# A nanobody on the helical face of a Clostridioides difficile oxidoreductase

The surface this nanobody covers is mainly one side of a helix, where leucines, a tyrosine and a histidine lie beside lysines, with a short valine-containing stretch nearby. It belongs to an SDR family NAD(P)-dependent oxidoreductase from Clostridioides difficile, and the sequence used may represent only one domain. All structures and binding effects here are computed, and none has been measured.

Target sequence: MRKVALVVGGGRSLGEYLSKHLAKVGYNVAIADLNEDNAKKVAEEIKTEFGCKSVGYGCNAIDERQVISTVKAIENDFDRIDLLVYNAGVAVSNKLTDFGY

Starting nanobody (VHH): QVQLQESGGGLVQAGGSLRLSCKASGITVDDYLVTWYRQAPGKERELVALIRDEISKTTVDSVKGRFTISRDNVQNTVYLEMNNLKPEDTAVYYCNAYDPEDNDDYWGQGTQVTVSS

A model of the two together, with the target as the first chain:
């Protein structure tokens, strides 16, 4: 079963680079970004270029309710989260409580 | 020809320190996302640290405060400074350089780190 990475801010700049790198090294990639259109665009590029599962989500990462809702949607779509990348930080978590609201 | 060469691994007692080097030739590390991974026997390879520049760098939570990633553009080398080493840090450590424009990446051959209790 392919590992799943969530990249917060993954629709732009360093986050886009990391999302594509993680796809290349064998992750399915969930992309959360304040700009939903950017997140979806990067996810489509990943699917086309790497042939793996990728889905983009609009999410304001400082809004706890949006973060919780987004993580639940990702778990529904991917069944797992093995790696979390956010704001140049990286965490390994399989529970929402590990994010430290 | 592009080559990444890791060095600096070895055997160390718990609590000790090592500095790993990833020296590049054929590319300029400044232009790449450079990532350290590690793989313990019987386990999948896992991300440890990454650097794109002095602002965009970090380590995974399990090694935060103990490991530091840095880059020396003059030596064309990325370093992983490992302090307060623990037996669970025992693994082969690999560096990767990724260029999203070419959608190509390069891997080193790895360097063994063994931490005895």

Residues are numbered sequentially along each chain, without an antibody numbering scheme. At the start, the binder's CDR3 lies across target Tyr17, Lys20, His21 and Lys24, while CDR2 reaches Leu14, Leu18 and the region around Val90. Every mutation is in the binder, and each variant is built on and compared with the parent, the best design up to that point.

## CDR3 along the target helix

The mutation D105Y replaces a CDR3 aspartate that rests against target Lys24. The variant shows a loss in predicted affinity. It has no reliable bound geometry, so its contacts cannot be read. Tyrosine is bulkier and lacks the negative charge that complements a lysine, and either difference could matter.

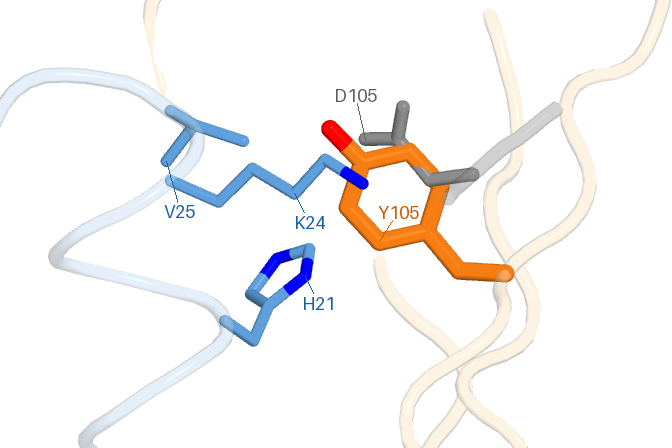
The D105Y site near target His21, Lys24 and Val25, with the old side chain in gray, the new one in orange and target residues in blue. In every panel, a dashed line is a polar contact in that particular model; the discussion ignores those that don't recur across predictions.

P100I exchanges a CDR3 proline that touches target Tyr17. It makes predicted binding stronger, and the variant becomes the parent. Ile100 keeps Tyr17 and also reaches target Lys20, while binder Thr35 comes into contact with target His21. The branched hydrocarbon plausibly covers more of the tyrosine ring and the nonpolar stem of the lysine, and removing proline may also let the loop settle differently.

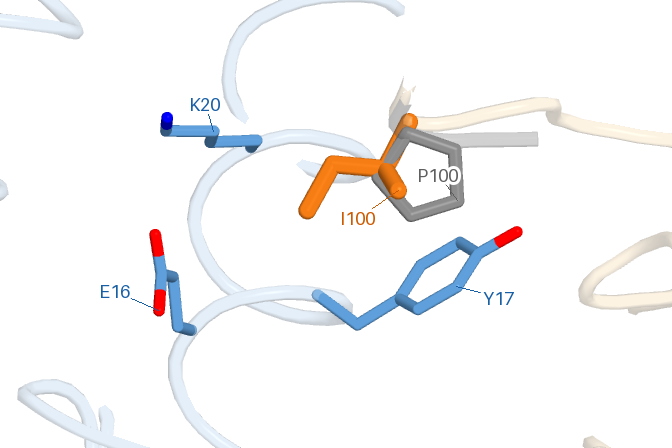
P100I beside target Glu16, Tyr17 and Lys20.

Y98L alters the CDR3 tyrosine that lies against target Lys20, His21 and Lys24. With this mutation, predicted binding weakens sharply. The variant cannot be placed on the target with confidence. A flat ring can lie against both a histidine and lysine stems, and the shorter, branched leucine probably cannot span the same surface.

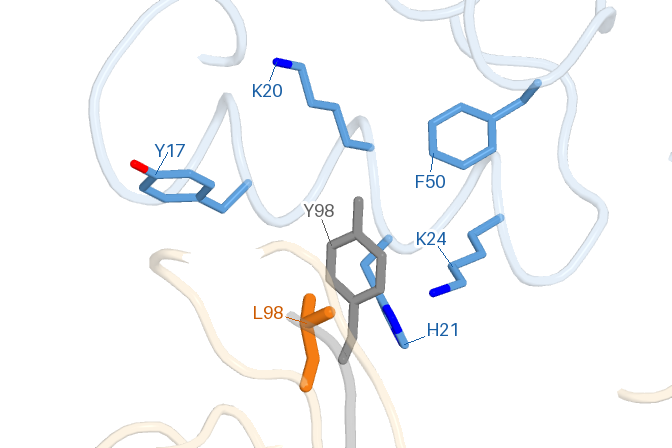
Y98L with target Tyr17, Lys20, His21, Lys24 and Phe50.

## CDR2 and CDR3 at either end of the helical patch

In CDR2, T58S trims a threonine that hydrogen-bonds to the backbone of target Ala88 and touches Ala88, Gly89 and Val90. What follows for predicted binding is essentially no net effect, and the parent stays. Ser58 preserves the hydrogen bond but gives up the packing, which suggests that the methyl group contributes little.

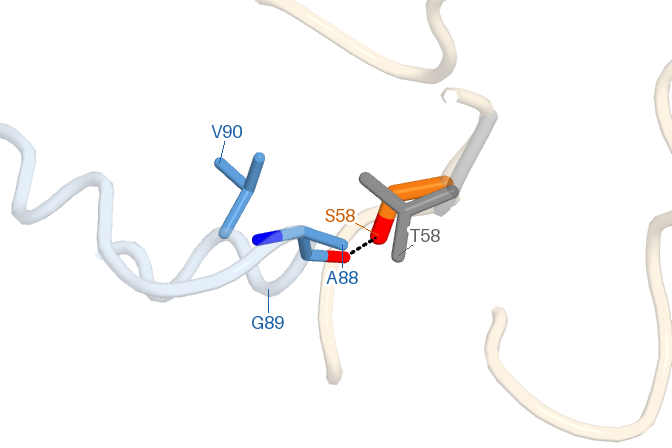
T58S next to target Ala88, Gly89 and Val90.

S56R/Y98N changes both a CDR2 serine that grazes target Leu14 and the tyrosine over Lys20, His21 and Lys24. Against the parent, the pair is predicted to leave a much poorer binder. No dependable complex emerges. Losing the ring at 98 would fit the Y98L result, but a long, charged arginine near Leu14 could also be responsible.

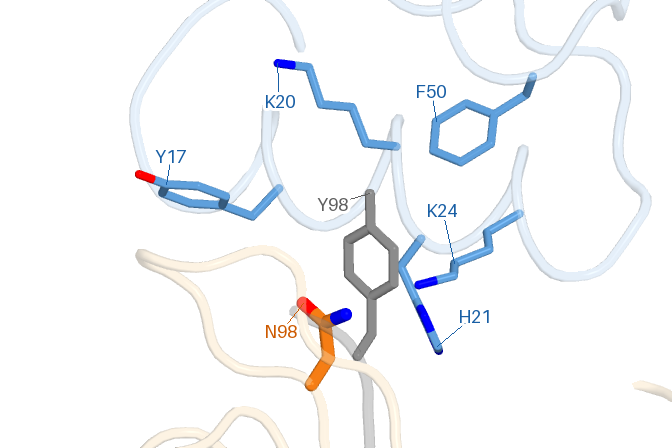
The Y98N mutation of this pair, with target Tyr17, Lys20, His21, Lys24 and Phe50.

D105E lengthens the acidic side chain beside target Lys24 by one methylene. There is reason to expect that it makes binding far weaker. The binder's placement becomes uncertain even though the charge is preserved. Charge alone therefore seems insufficient, and the short reach of aspartate or its effect on loop shape may be important.

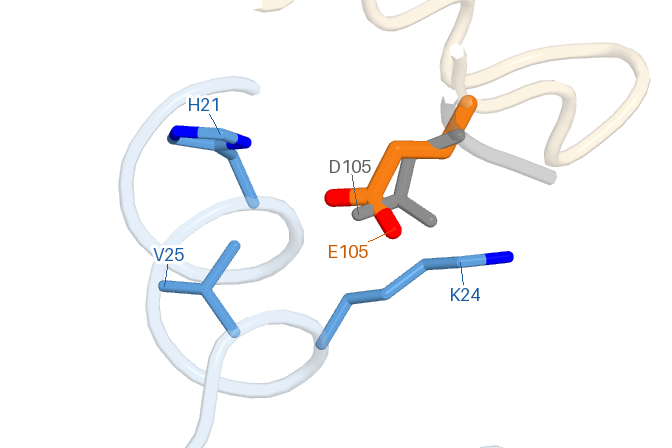
D105E near target His21, Lys24 and Val25.

R52F/Y98F replaces a CDR2 arginine that contacts target Leu14 and removes the hydroxyl from the ring over Lys20, His21 and Lys24. This variant shows a gain in predicted affinity and becomes the parent, with Ile100 retained. Phe52 touches target Tyr17 as well as Leu14, and Phe98 keeps the tyrosine's partners. An uncharged ring plausibly suits the Leu14 and Tyr17 surface better than arginine does, although the gain cannot be assigned to either mutation alone.

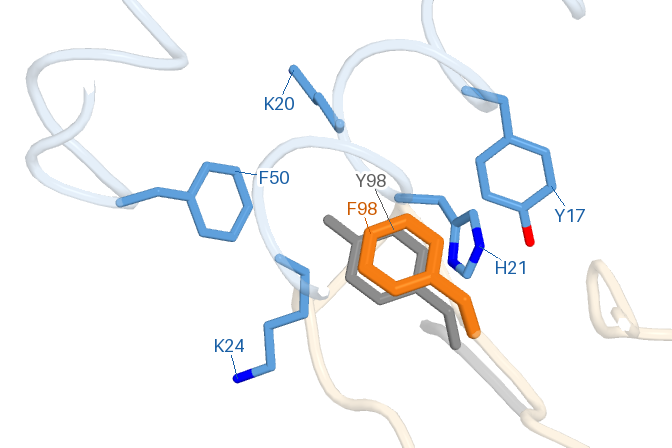
The Y98F mutation of this pair, with target Tyr17, Lys20, His21, Lys24 and Phe50.

D105L puts a hydrocarbon of similar size in place of the aspartate at target Lys24. It makes predicted binding much weaker, and the model finds no convincing way to seat the variant. Taken with the tyrosine and glutamate variants, this suggests that the site needs both compactness and a carboxylate.

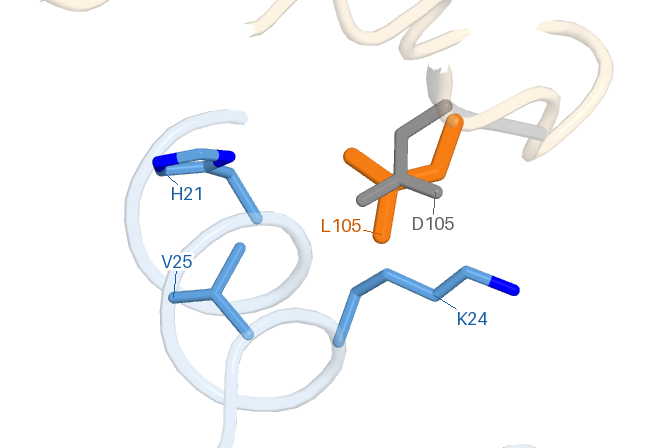
D105L laid onto the parent's pose, near target His21, Lys24 and Val25.

S56T adds a methyl group to the CDR2 serine that only brushes target Leu14. With this mutation, predicted binding weakens greatly, and the bound arrangement is no longer well defined. So light a contact does not explain the size of the effect. Branching close to the backbone may disturb the CDR2 turn.

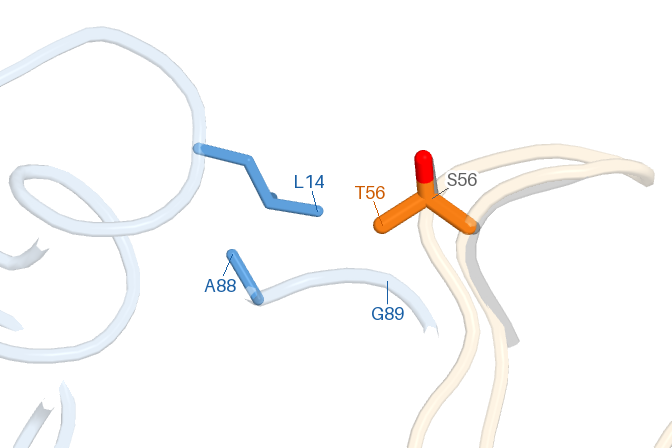
S56T laid onto the parent's pose, with target Leu14, Ala88 and Gly89.

## CDR1 and CDR3 around target Tyr17 and His21

Y32L/N96I changes a CDR1 tyrosine with no persistent target contact and a CDR3 asparagine that touches target His21. What follows for predicted binding is severe impairment. The variant has no trustworthy position on the target. Isoleucine may fit poorly beside the polar histidine, or Tyr32 may support the binder's own loops, and the pair does not distinguish these possibilities.

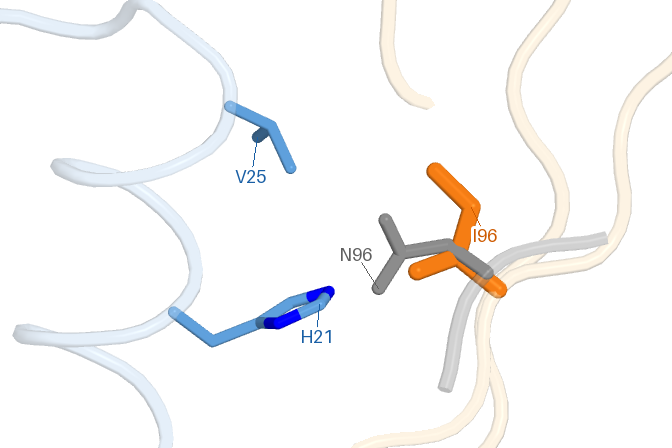
The N96I mutation of this pair, near target His21 and Val25.

D99L replaces a CDR3 aspartate that makes no lasting contact with the target. Against the parent, it is predicted to leave a poorer binder. Leu99 only skims target Tyr17, perhaps burying too little surface to offset the loss of a polar group in the loop.

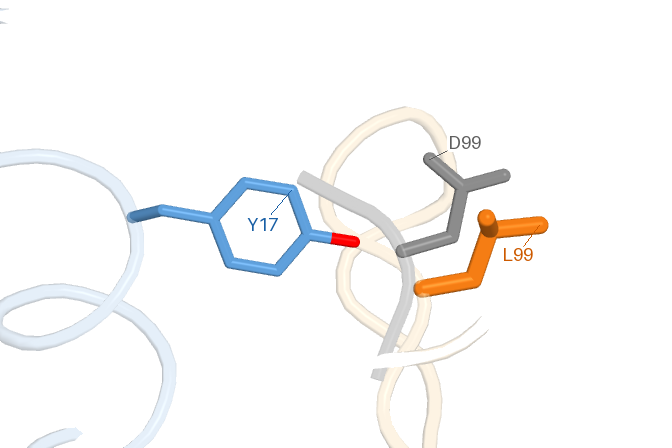
D99L beside target Tyr17.

D99Y puts an aromatic ring in place of the same aspartate. There is reason to expect that it makes binding neither stronger nor weaker, and it is not carried forward. Tyr99 also just reaches target Tyr17, and binder Asn103 gains a backbone hydrogen bond to target Lys24. Position 99 evidently does not require a charge, and tyrosine's polar tip or the added bond may offset the cost seen with leucine.

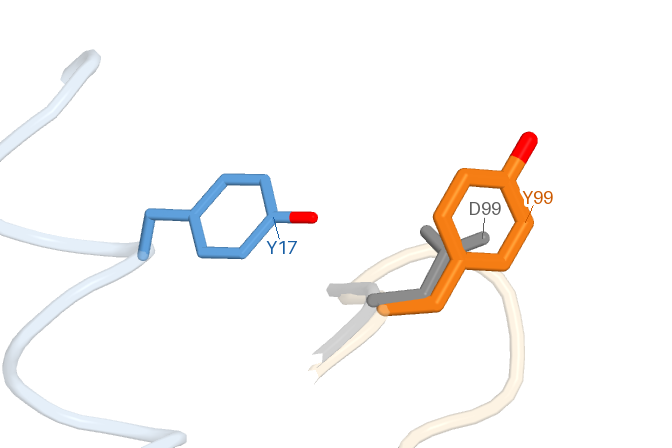
D99Y beside target Tyr17.

F98Y/I100V restores the hydroxyl on the ring over target Lys20, His21 and Lys24, and shortens the isoleucine on Tyr17. The variant shows a large loss in predicted affinity. Both new residues keep the same partners, but binder Thr35 loses its contact with target His21. A small shift in seating is plausible, although the contacts explain little of so large a drop and neither mutation is isolated.

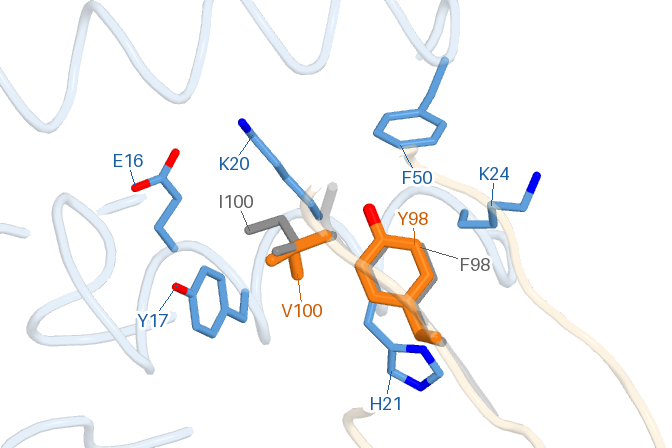
F98Y/I100V with target Glu16, Tyr17, Lys20, His21, Lys24 and Phe50.

F98L/D105N removes the ring that spans target Lys20, His21 and Lys24 and neutralizes the aspartate beside Lys24. It makes predicted binding far weaker, with no credible docked structure. Leucine at 98 was already costly in an earlier parent, so this variant says little about asparagine at 105.

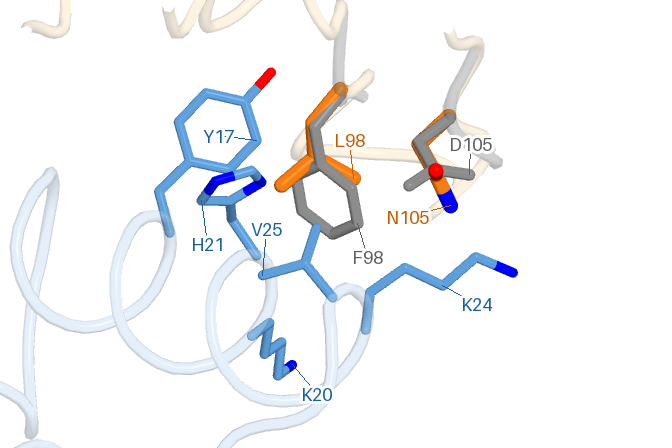
F98L/D105N laid onto the parent's pose, with target Tyr17, Lys20, His21, Lys24 and Val25.

## Nonpolar contacts from target Tyr17 to Lys24

L50N swaps the CDR2 leucine that meets target Leu18 for a polar residue of similar size. With this mutation, predicted binding weakens steeply, and the binder's orientation is left unresolved. An amide pressed against a leucine would shed water without finding a hydrogen-bond partner there, a likely source of the penalty.

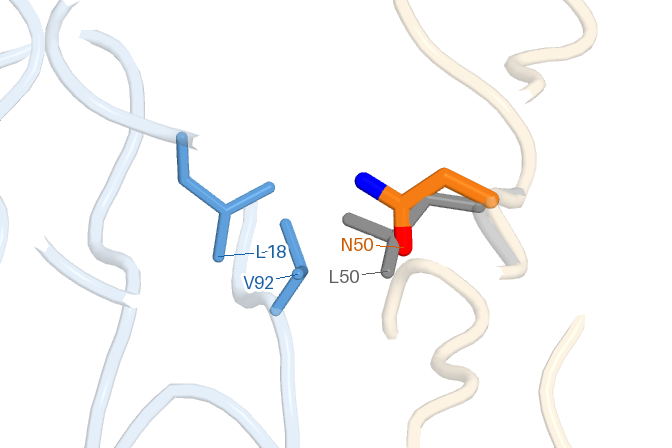
L50N laid onto the parent's pose, with target Leu18 and Val92.

F98L on its own changes the phenylalanine lying over target Lys20, His21 and Lys24. What follows for predicted binding is marked impairment, again without a reliable complex. Leucine is now unfavorable in place of either aromatic residue, which suggests that ring shape matters beyond hydrophobicity.

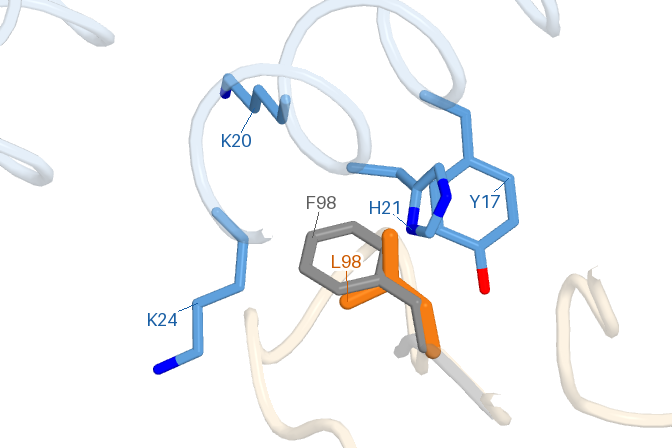
F98L laid onto the parent's pose, with target Tyr17, Lys20, His21 and Lys24.

F98I/I100L replaces that same ring and shifts the branch point of the side chain on target Tyr17. Against the parent, it is predicted to leave a far poorer binder, whose placement remains uncertain. The result agrees with the other variants lacking a ring at 98, though leucine at 100 may contribute.

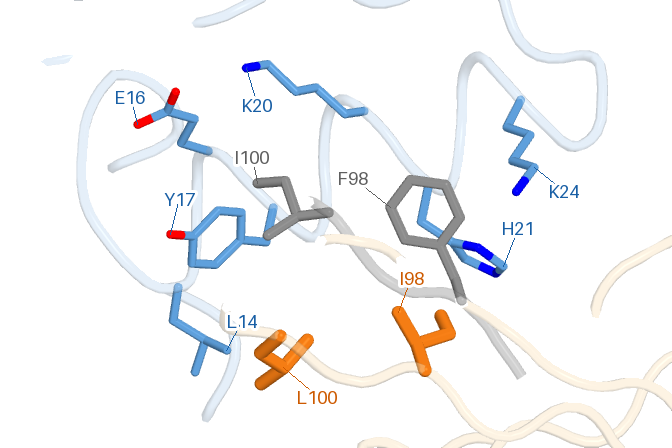
F98I/I100L with target Leu14, Glu16, Tyr17, Lys20, His21 and Lys24.

## The interface as a whole

The best design carries R52F/Y98F/P100I. It is predicted to bind far better than the starting nanobody, and its modelled interface is moderately confident.

Best design: QVQLQESGGGLVQAGGSLRLSCKASGITVDDYLVTWYRQAPGKERELVALIFDEISKTTVDSVKGRFTISRDNVQNTVYLEMNNLKPEDTAVYYCNAFDIEDNDDYWGQGTQVTVSS

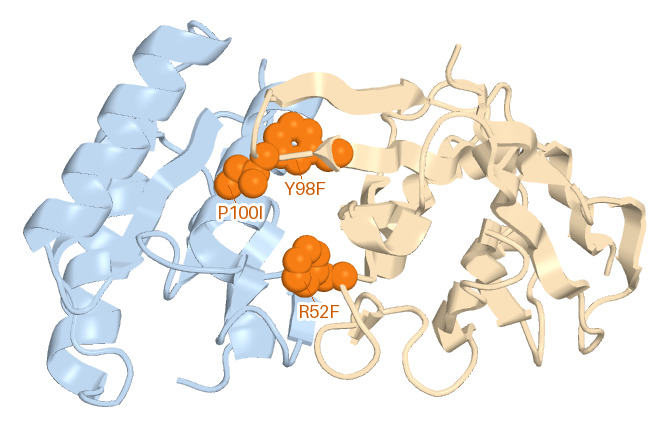
The whole complex, with the target in pale blue, the binder in pale orange and the side chains that differ from the start as orange spheres.

Target His21 is the hub of this model, accepting or donating hydrogen bonds with binder Thr35 and Tyr37 and touching Leu33, Asn96 and Phe98. At the margins, binder Glu44 forms a salt bridge with target Lys3, Thr58 and Asp61 bond to the backbone of target Val90 and Val92, and Trp107 rests on target Val25.

The predictions favor nonpolar coverage of the helix with closely specified shapes. They call for an aromatic ring at binder position 98 over target Lys20, His21 and Lys24, isoleucine at 100 on Tyr17, and leucine at 50 against Leu18. Phenylalanine at 52, on target Leu14 and Tyr17, is favored in combination with Phe98. Binder Asp105 beside target Lys24 and the small Ser56 are best kept, while serine at 58 and tyrosine at 99 are tolerated without benefit. The changes to avoid are loss of the ring at 98, a polar amide at 50, a longer or nonpolar residue at 105, threonine at 56 and leucine at 99.